# Mutating a nanobody against a Leptospira thiol-disulfide isomerase

The starting design was a 118-residue nanobody modelled against a thiol-disulfide isomerase from Leptospira, or possibly one domain of it. All structures and effects on binding below were computed, not measured. Residues are numbered sequentially along each chain, without an antibody numbering scheme.

Target: MIVLDFWATWCEPCAKAVPTINEWKHSVSETDFVFRGINTDTTEPLDKIKKDMIRLNMSYPTLLDKDWKMTDFYKVEGIPCVLVFDRSGKIVYRQYGLEKEDLTGLLIRSHVWAKSDLP

Starting nanobody: EVQLQESGGGLVQAGGSLRLSCAASGSDFDTYDAGWYRQAPGKQREVVAVINTLGITGYVDSVKGRFTISRDNAKNTVYLQMNSLKPEDTAVYYCNVWRPYEGIIIEWGKGTLVTVSS

Computed backbone of the complex, before any changes:
């Protein structure tokens, strides 16, 4: 399973979601789930993005999407946005704003996804 | 487009049982995941149980062993069997369905009220 967290340095709701995503990452198996940020800033320098990752205590690495190729391809229409993919590359979860979903719900869904993604 | 109607709520004494139903319209119901949610007075809406298109289920810890989510794709219906009910289960219960790949923007219905008295 792959978890993508679409965010930007200006996005306060994205920043507020990071503690929940950190706890989610630490509560699931590393053999079952990989967590990555997707930074959508177009004009921010890399060192500013890295400073924000440190300030927010992001426990997962981020990829830069300055041209929005990934953002557009997956039809991410706003941020914060979390996408979850199975091993076949299918989207099994799309959520705009994690304030609509608590950690308990994410763990229940993660259990269902991991069981569904067996070879 | 799917429309949902919850039913089966009511007043029940602690230790009792209720079966909630969620009727969905549409011929492609078997392509949707489904879930039950609840909202107690003064609390945020929380997930109770989910079931995917393969019938794989997940539950919040407080209801494991007491509640069972199921689906009948021939009837376009999702069920929540609630056994050994407790006063803490008192809430408005909502169903929802979603297709994983489309993202889920769901208009919550009115739900069905479950009241568990001691």
């Amino acid at each position: 399973m792959i978890v993508l967290d679409f965010w930007a340095t200006w996005c306060e709701p994205c920043a507020k979601a990071v503690p929940t995503i950190n706890e989610w990452k630490h509560s699931v198996s590393e053999t079952d789930f990989v967590f990555r940020g997707i930074n959508t800033d177009t004009t921010e320098p890399l060192d500013k993005i890295k400073k924000d990752m440190i300030r927010l205590n992001m426990s997962y690495p981020t990829l830069l999407d300055k041209d929005w190729k990934m953002t557009d391809f997956y039809k991410v229409e706003g941020i914060p946005c979390v996408l979850v993919f199975d091993r076949s590359g299918k989207i099994v979860y799309r959520q705009y704003g994690l304030e609509k979903e608590d950690l308990t719900g994410l763990l229940i869904r993660s259990h269902v996804w991991a069981k569904s993604d067996l070879p | 487009e799917v429309q949902l109607q919850e039913s089966g709520g009511g007043l029940v004494q602690a230790g009792g049982s209720l079966r909630l139903s969620c009727a969905a319209s549409g011929s492609d119901f078997d392509t949707y995941d489904a879930g039950w949610y609840r909202q107690a007075p003064g609390k945020q809406r929380e997930v109770v149980a989910v079931i995917n298109t393969l019938g794989i289920t997940g539950y919040v810890d407080s209801v494991k062993g007491r509640f069972t989510i199921s689906r009948d794709n021939a009837k376009n219906t999702v069920y929540l069997q609630m056994n050994s009910l407790k006063p803490e289960d008192t809430a408005v219960y909502y169903c929802n369905v979603w297709r994983p790949y489309e993202g889920i923007i769901i208009e919550w219905g009115k739900g069905t009220l479950v009241t568990v008295s001691s």

The nanobody lay against a helix near the target's C-terminus and an adjacent strand. In the framework, Y37 hydrogen-bonded to target R109, V47 rested on target G105, and V60 on target T104. In CDR2, N52 contacted target V112 and hydrogen-bonded to target S116, while I56 lay against target V112 and K115. In CDR3, W98 packed against target R109, and P100 against target V92 on the strand.

Each variant was built on the best design so far, called the reference. Mutated positions always belong to the binder.

## N52->W

N52 in CDR2 sat against target V112 and hydrogen-bonded to target S116. The variant's affinity was estimated to be far lower than the reference's, and no reliable binding mode emerged. Tryptophan probably could neither fit this space nor reproduce the small amide's hydrogen bond.

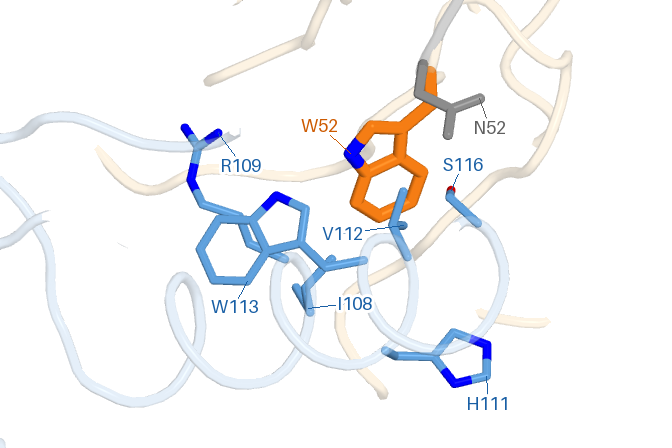
N52->W overlaid on the earlier pose near target V112, W113 and S116, with the old side chain gray, the new one orange and target residues blue. Here and below, any dashes link polar atoms that lie close in one sampled model; a bond that most other predictions lack is treated as absent in the text.

## G58->D

G58 in CDR2 only grazed target I108 and V112. The mutation was predicted to be highly detrimental to binding, leaving the placement uncertain. Glycine lets a backbone approach a helix closely, whereas aspartate may have forced both bulk and charge against nonpolar side chains.

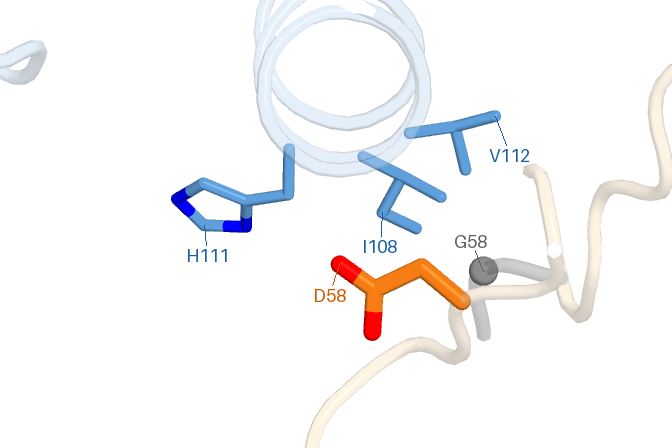
G58->D with target I108, H111 and V112.

## W98->D

W98 in CDR3 leaned on target R109. Predicted affinity went up, and this variant became the reference. D98 formed a salt bridge with that arginine, although binder V60 lost its contact with target T104. A carboxylate complements a guanidinium in charge and hydrogen-bond geometry, which apparently outweighed the lost packing.

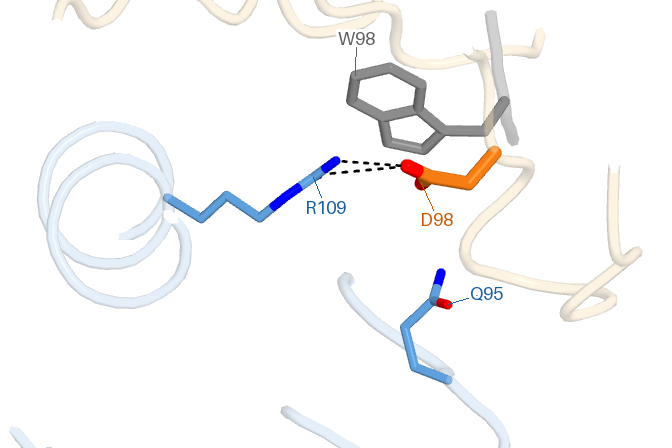
W98->D with target Q95 and R109.

## N96->G + Y101->D + E102->D

Within CDR3, N96 had no stable target contact, while Y101 and E102 brushed target R94. The variant was modelled as a much weaker binder than the reference, with no dependable pose. Extra negative charge near an arginine was evidently not enough, but the loss could not be assigned to any one mutation.

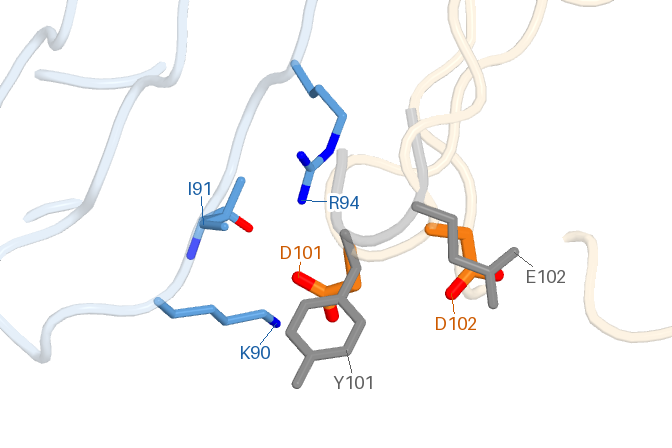
Y101->D + E102->D with target K90, I91 and R94.

## D98->W + P100->T + E102->T

D98 held the salt bridge to target R109, P100 rested on target I91 and V92, and E102 skimmed target R94. We expected binding far weaker than the reference's, and the complex could not be modelled with confidence. Removing the charge pair and the rigid proline together was a plausible cause.

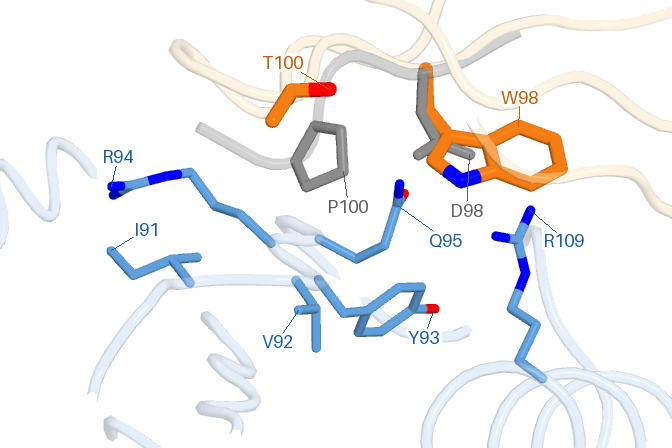
D98->W + P100->T overlaid on the earlier pose, with target I91, V92, R94 and R109.

## D30->S

D30 in CDR1 made no persistent contact with the target. Affinity was estimated to be far below the reference's, and the pose became uncertain. The contacts did not explain this, though an effect on loop shape was possible.

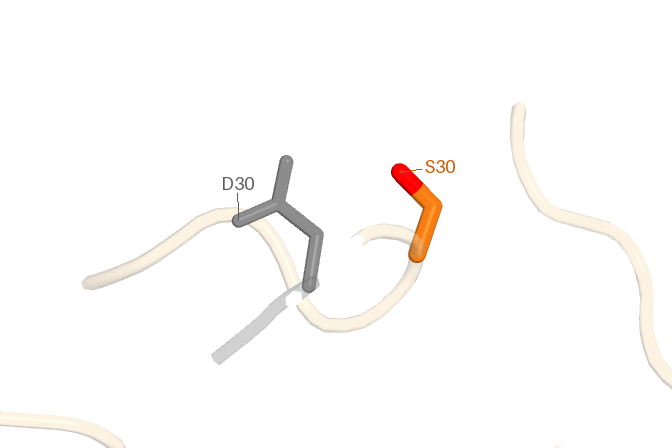
D30->S, with no target residue near enough to draw.

## Y101->R

Y101 in CDR3 lightly touched target R94. Arginine here was predicted to harm binding severely, and no trustworthy pose was found. A positive charge may have been unwelcome near the target's basic K90 and R94, or the aromatic ring itself may have mattered.

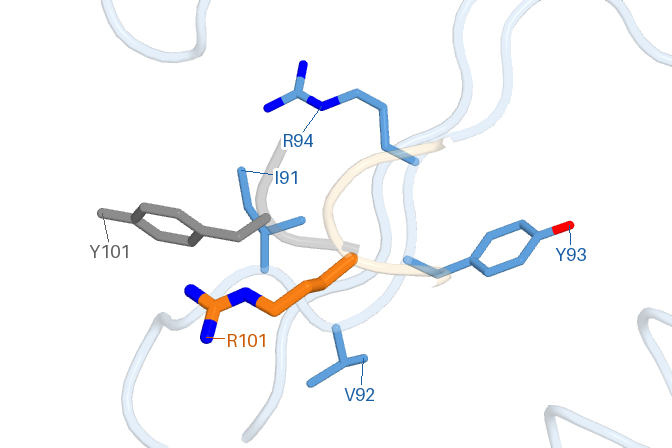
Y101->R with target I91, V92, Y93 and R94.

## P100->I

P100 lay against target I91 and V92. Predicted affinity fell sharply. I100 still reached the strand but packed against target Y93 instead. Since isoleucine is also nonpolar, proline's compact ring and backbone constraint were probably what suited this position.

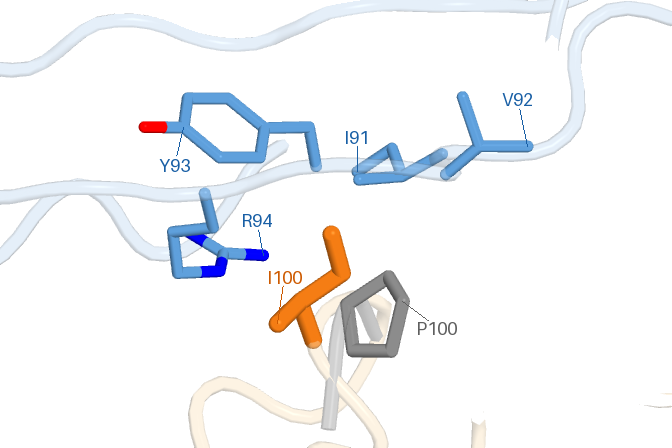
P100->I with target I91, V92, Y93 and R94.

## Y101->I

This mutation returned to Y101 and its glancing contact with target R94. The variant was modelled as a far weaker binder, without a settled pose. An uncharged replacement had now fared as poorly as arginine, suggesting that tyrosine contributed something its sparse contacts did not reveal.

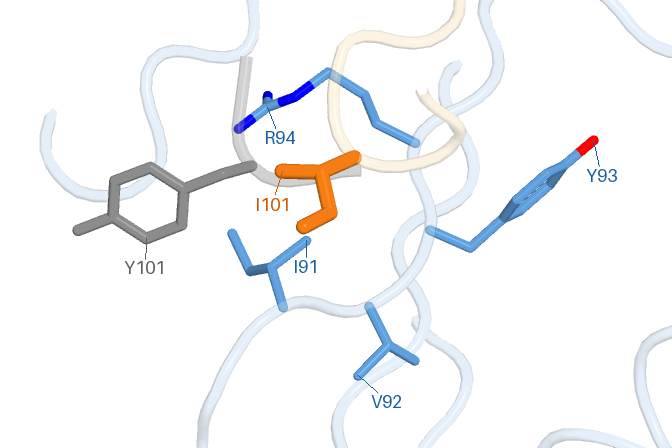
Y101->I with target I91, V92, Y93 and R94.

## N52->Y + G58->V + G103->Y

N52 contacted target V112 and S116, G58 grazed target I108 and V112, and G103 in CDR3 grazed target R94 and Y96. We expected much weaker binding than the reference's, and no convincing complex formed. All three mutations added bulk near the target, so crowding seemed likely, although their effects were not separable.

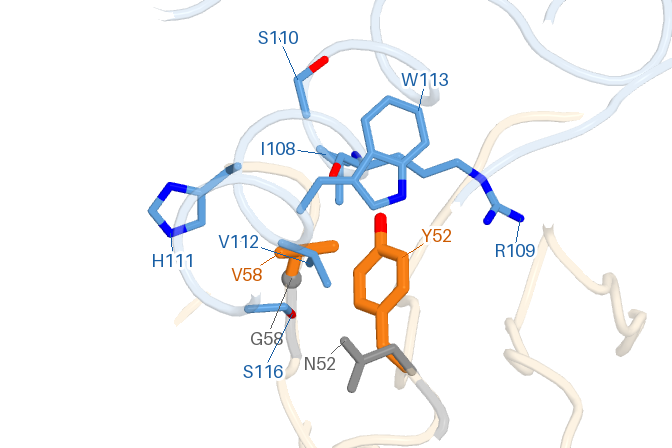
N52->Y + G58->V overlaid on the earlier pose, with target I108, V112 and S116.

## G58->D with D98 present

G58 still sat just within reach of target I108 and V112, now in a reference carrying D98. Affinity was estimated to be much lower, again with no reliable pose. The salt bridge apparently could not compensate for an aspartate beside this nonpolar patch.

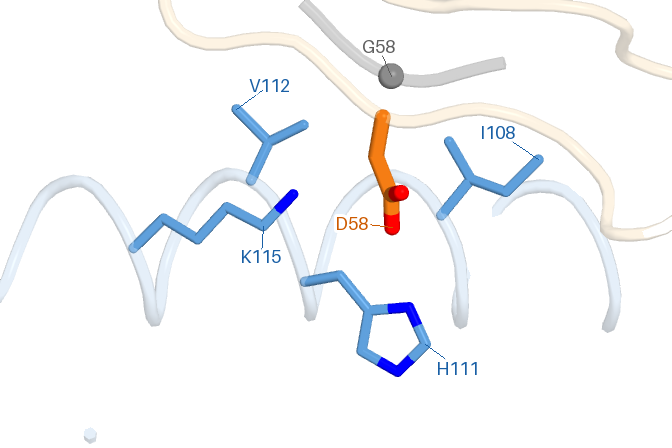
G58->D with target I108, H111, V112 and K115.

## I105->P

I105 in CDR3 had no lasting target contact. The mutation was predicted to be strongly beneficial, and the variant became the reference. P105 made no stable contact either, so direct interactions did not account for the gain. Proline may have held the loop in a shape suited to the target's strand.

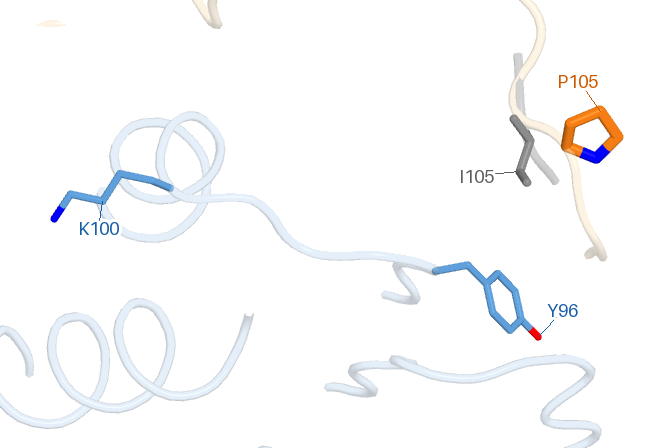
I105->P with target Y96 and K100.

## L54->Q + Y101->R + E102->M

L54 in CDR2 brushed target S116, and E102 brushed target R94. In this reference, Y101 packed against target I91 and hydrogen-bonded to its backbone. Predicted affinity went down. Q54 and M102 kept the same faint contacts, while R101 lost the tyrosine's interactions and sat close to target K90. Repulsion between those positive charges may have contributed.

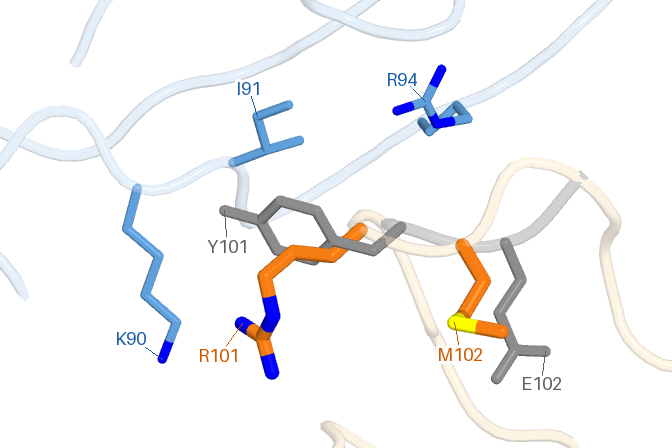
Y101->R + E102->M with target K90, I91 and R94.

## E102->M

E102, at the margin of target R94, was now changed alone. The variant was modelled as a much weaker binder than the reference. M102 touched the arginine just as lightly, so the contacts offered no explanation. A longer-range attraction to this basic patch may have been lost in this background.

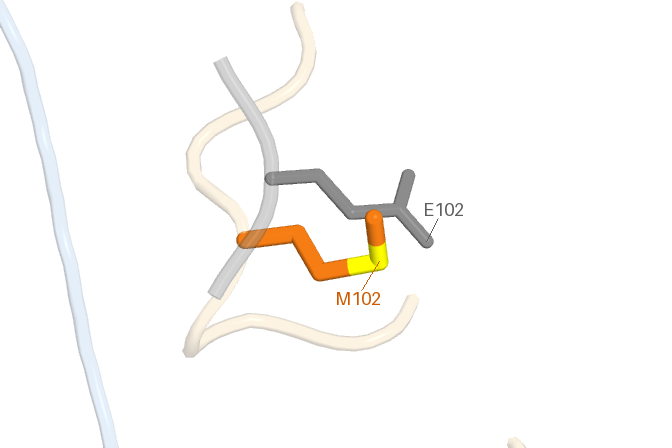
E102->M, with no target residue close enough to show.

## A34->V + E102->M + I104->N

A34 in CDR1 had no stable target contact, E102 skimmed target R94, and I104 in CDR3 skimmed target E77. We expected binding stronger than the reference's, and all three mutations were carried forward.

N104 packed against target Q95 and Y96 and hydrogen-bonded to the backbone of target Y96. V34 remained out of contact, and M102 grazed target R94 and Y96. Binder V60 regained target T104, while binder P100 lost its packing on target Y93 and binder Y101 its hydrogen bond to target I91.

An amide suits a strand's exposed backbone, making N104 a plausible contributor, but it was never tested alone. Methionine's poor result by itself suggested that it was tolerated only in this combination, rather than helpful in general.

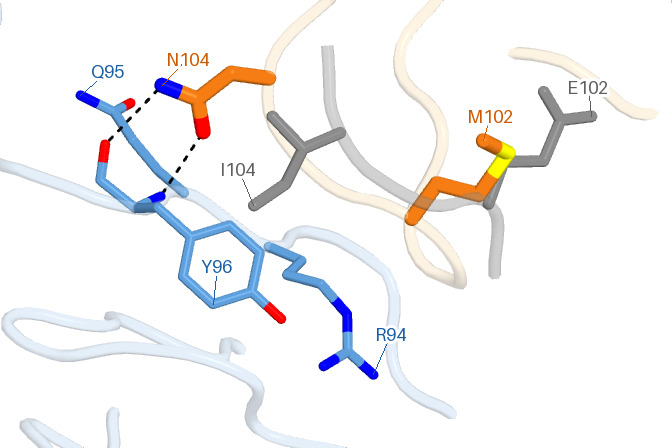
I104->N + E102->M with target R94, Q95 and Y96, the old binder overlaid on the new pose.

## D98->W + P100->K + M102->G

D98 paired with target R109 and packed against target Y93. P100 rested on target I91 and V92, with a backbone hydrogen bond to target R94, and M102 grazed target R94 and Y96. Affinity was estimated to be far below the reference's, with no credible pose. The variant removed the salt bridge, put lysine near basic target residues and probably loosened the loop, any of which could have hurt.

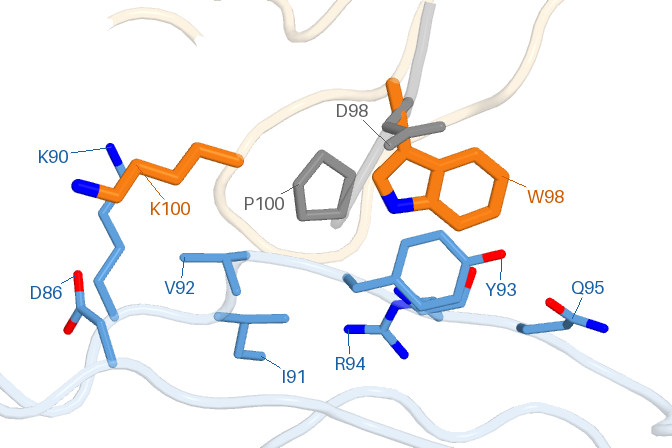
D98->W + P100->K overlaid on the earlier pose, with target K90, I91, V92, Y93 and R94.

## D33->L + G58->N + G103->T

Each original residue made only marginal contact: D33 in CDR1 with target W113, G58 with target I108 and V112, and G103 with target R94 and Y96. The combination was predicted to be very detrimental, and the binder's placement was unresolved. The glycines may have provided necessary clearance or backbone freedom, though D33 could also have mattered.

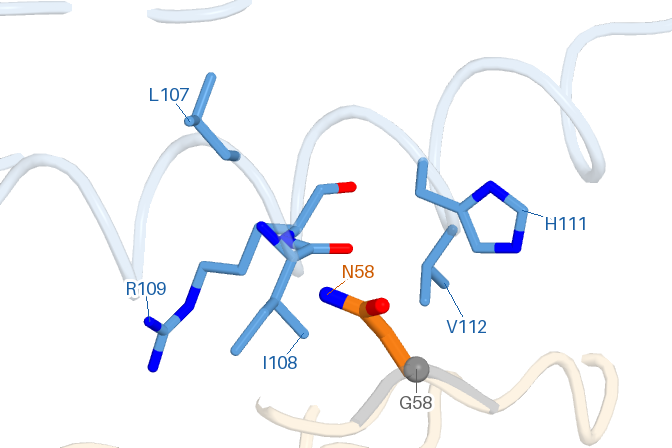
G58->N overlaid on the earlier pose, with target I108, R109, H111 and V112.

## N52->Q + P100->H + Y101->L

N52 engaged target V112 and S116, P100 engaged target I91, V92 and R94, and Y101 lightly touched target K90 and R94. Predicted affinity dropped steeply, and no reliable pose remained. Each position had already responded poorly to a single substitution, so this loss could not show whether the conservative change to glutamine was tolerable.

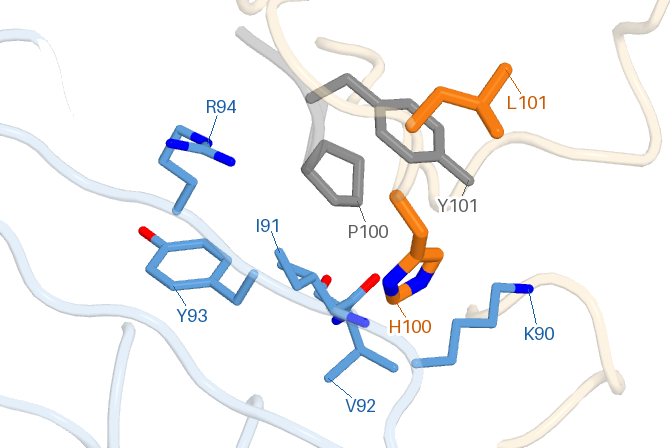
P100->H + Y101->L overlaid on the earlier pose, with target K90, I91, V92, Y93 and R94.

## The resulting design

The best design carried A34->V + W98->D + E102->M + I104->N + I105->P. It had a confidently modelled interface and was predicted to bind far better than the starting nanobody.

Final nanobody: EVQLQESGGGLVQAGGSLRLSCAASGSDFDTYDVGWYRQAPGKQREVVAVINTLGITGYVDSVKGRFTISRDNAKNTVYLQMNSLKPEDTAVYYCNVDRPYMGNPIEWGKGTLVTVSS

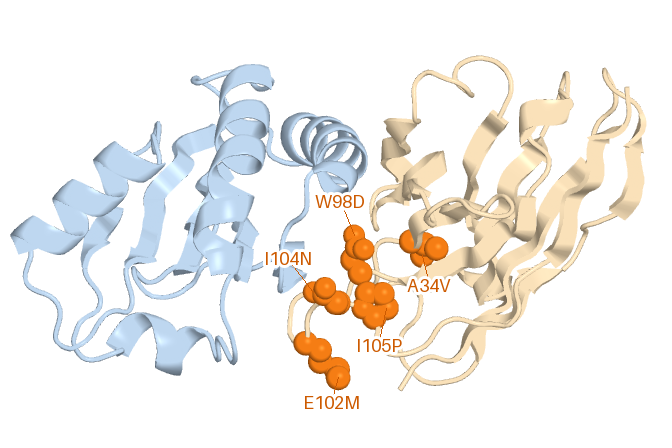
The final complex, with the target pale blue, the binder pale orange and side chains that differ from the start as orange spheres.

## What this target wants from a binder

Along the target's helix, the predictions favored aspartate over tryptophan at binder position 98, pairing with target R109 alongside the hydrogen bond from binder Y37. They also favored the small polar N52 near target S116, and glycine at binder position 58 beside target I108 and V112. Binder V47, V50, I56 and V60 supplied nonpolar packing from target T104 to K115, and binder Q44 met target E101, although none of these was varied.

Along the strand, the favored design set binder P100 against target I91 and V92 and offered the amide of binder N104 to the backbone of target Y96. Proline at binder position 105 gave the largest predicted gain without any stable contact, perhaps by shaping CDR3.

The predictions argued against bulk at binder position 52, aspartate at 58, positive charge near target K90 and R94, and replacing binder P100 or Y101. Sparse contact did not make a position free to change: mutating binder D30 or E102 alone sharply lowered predicted affinity.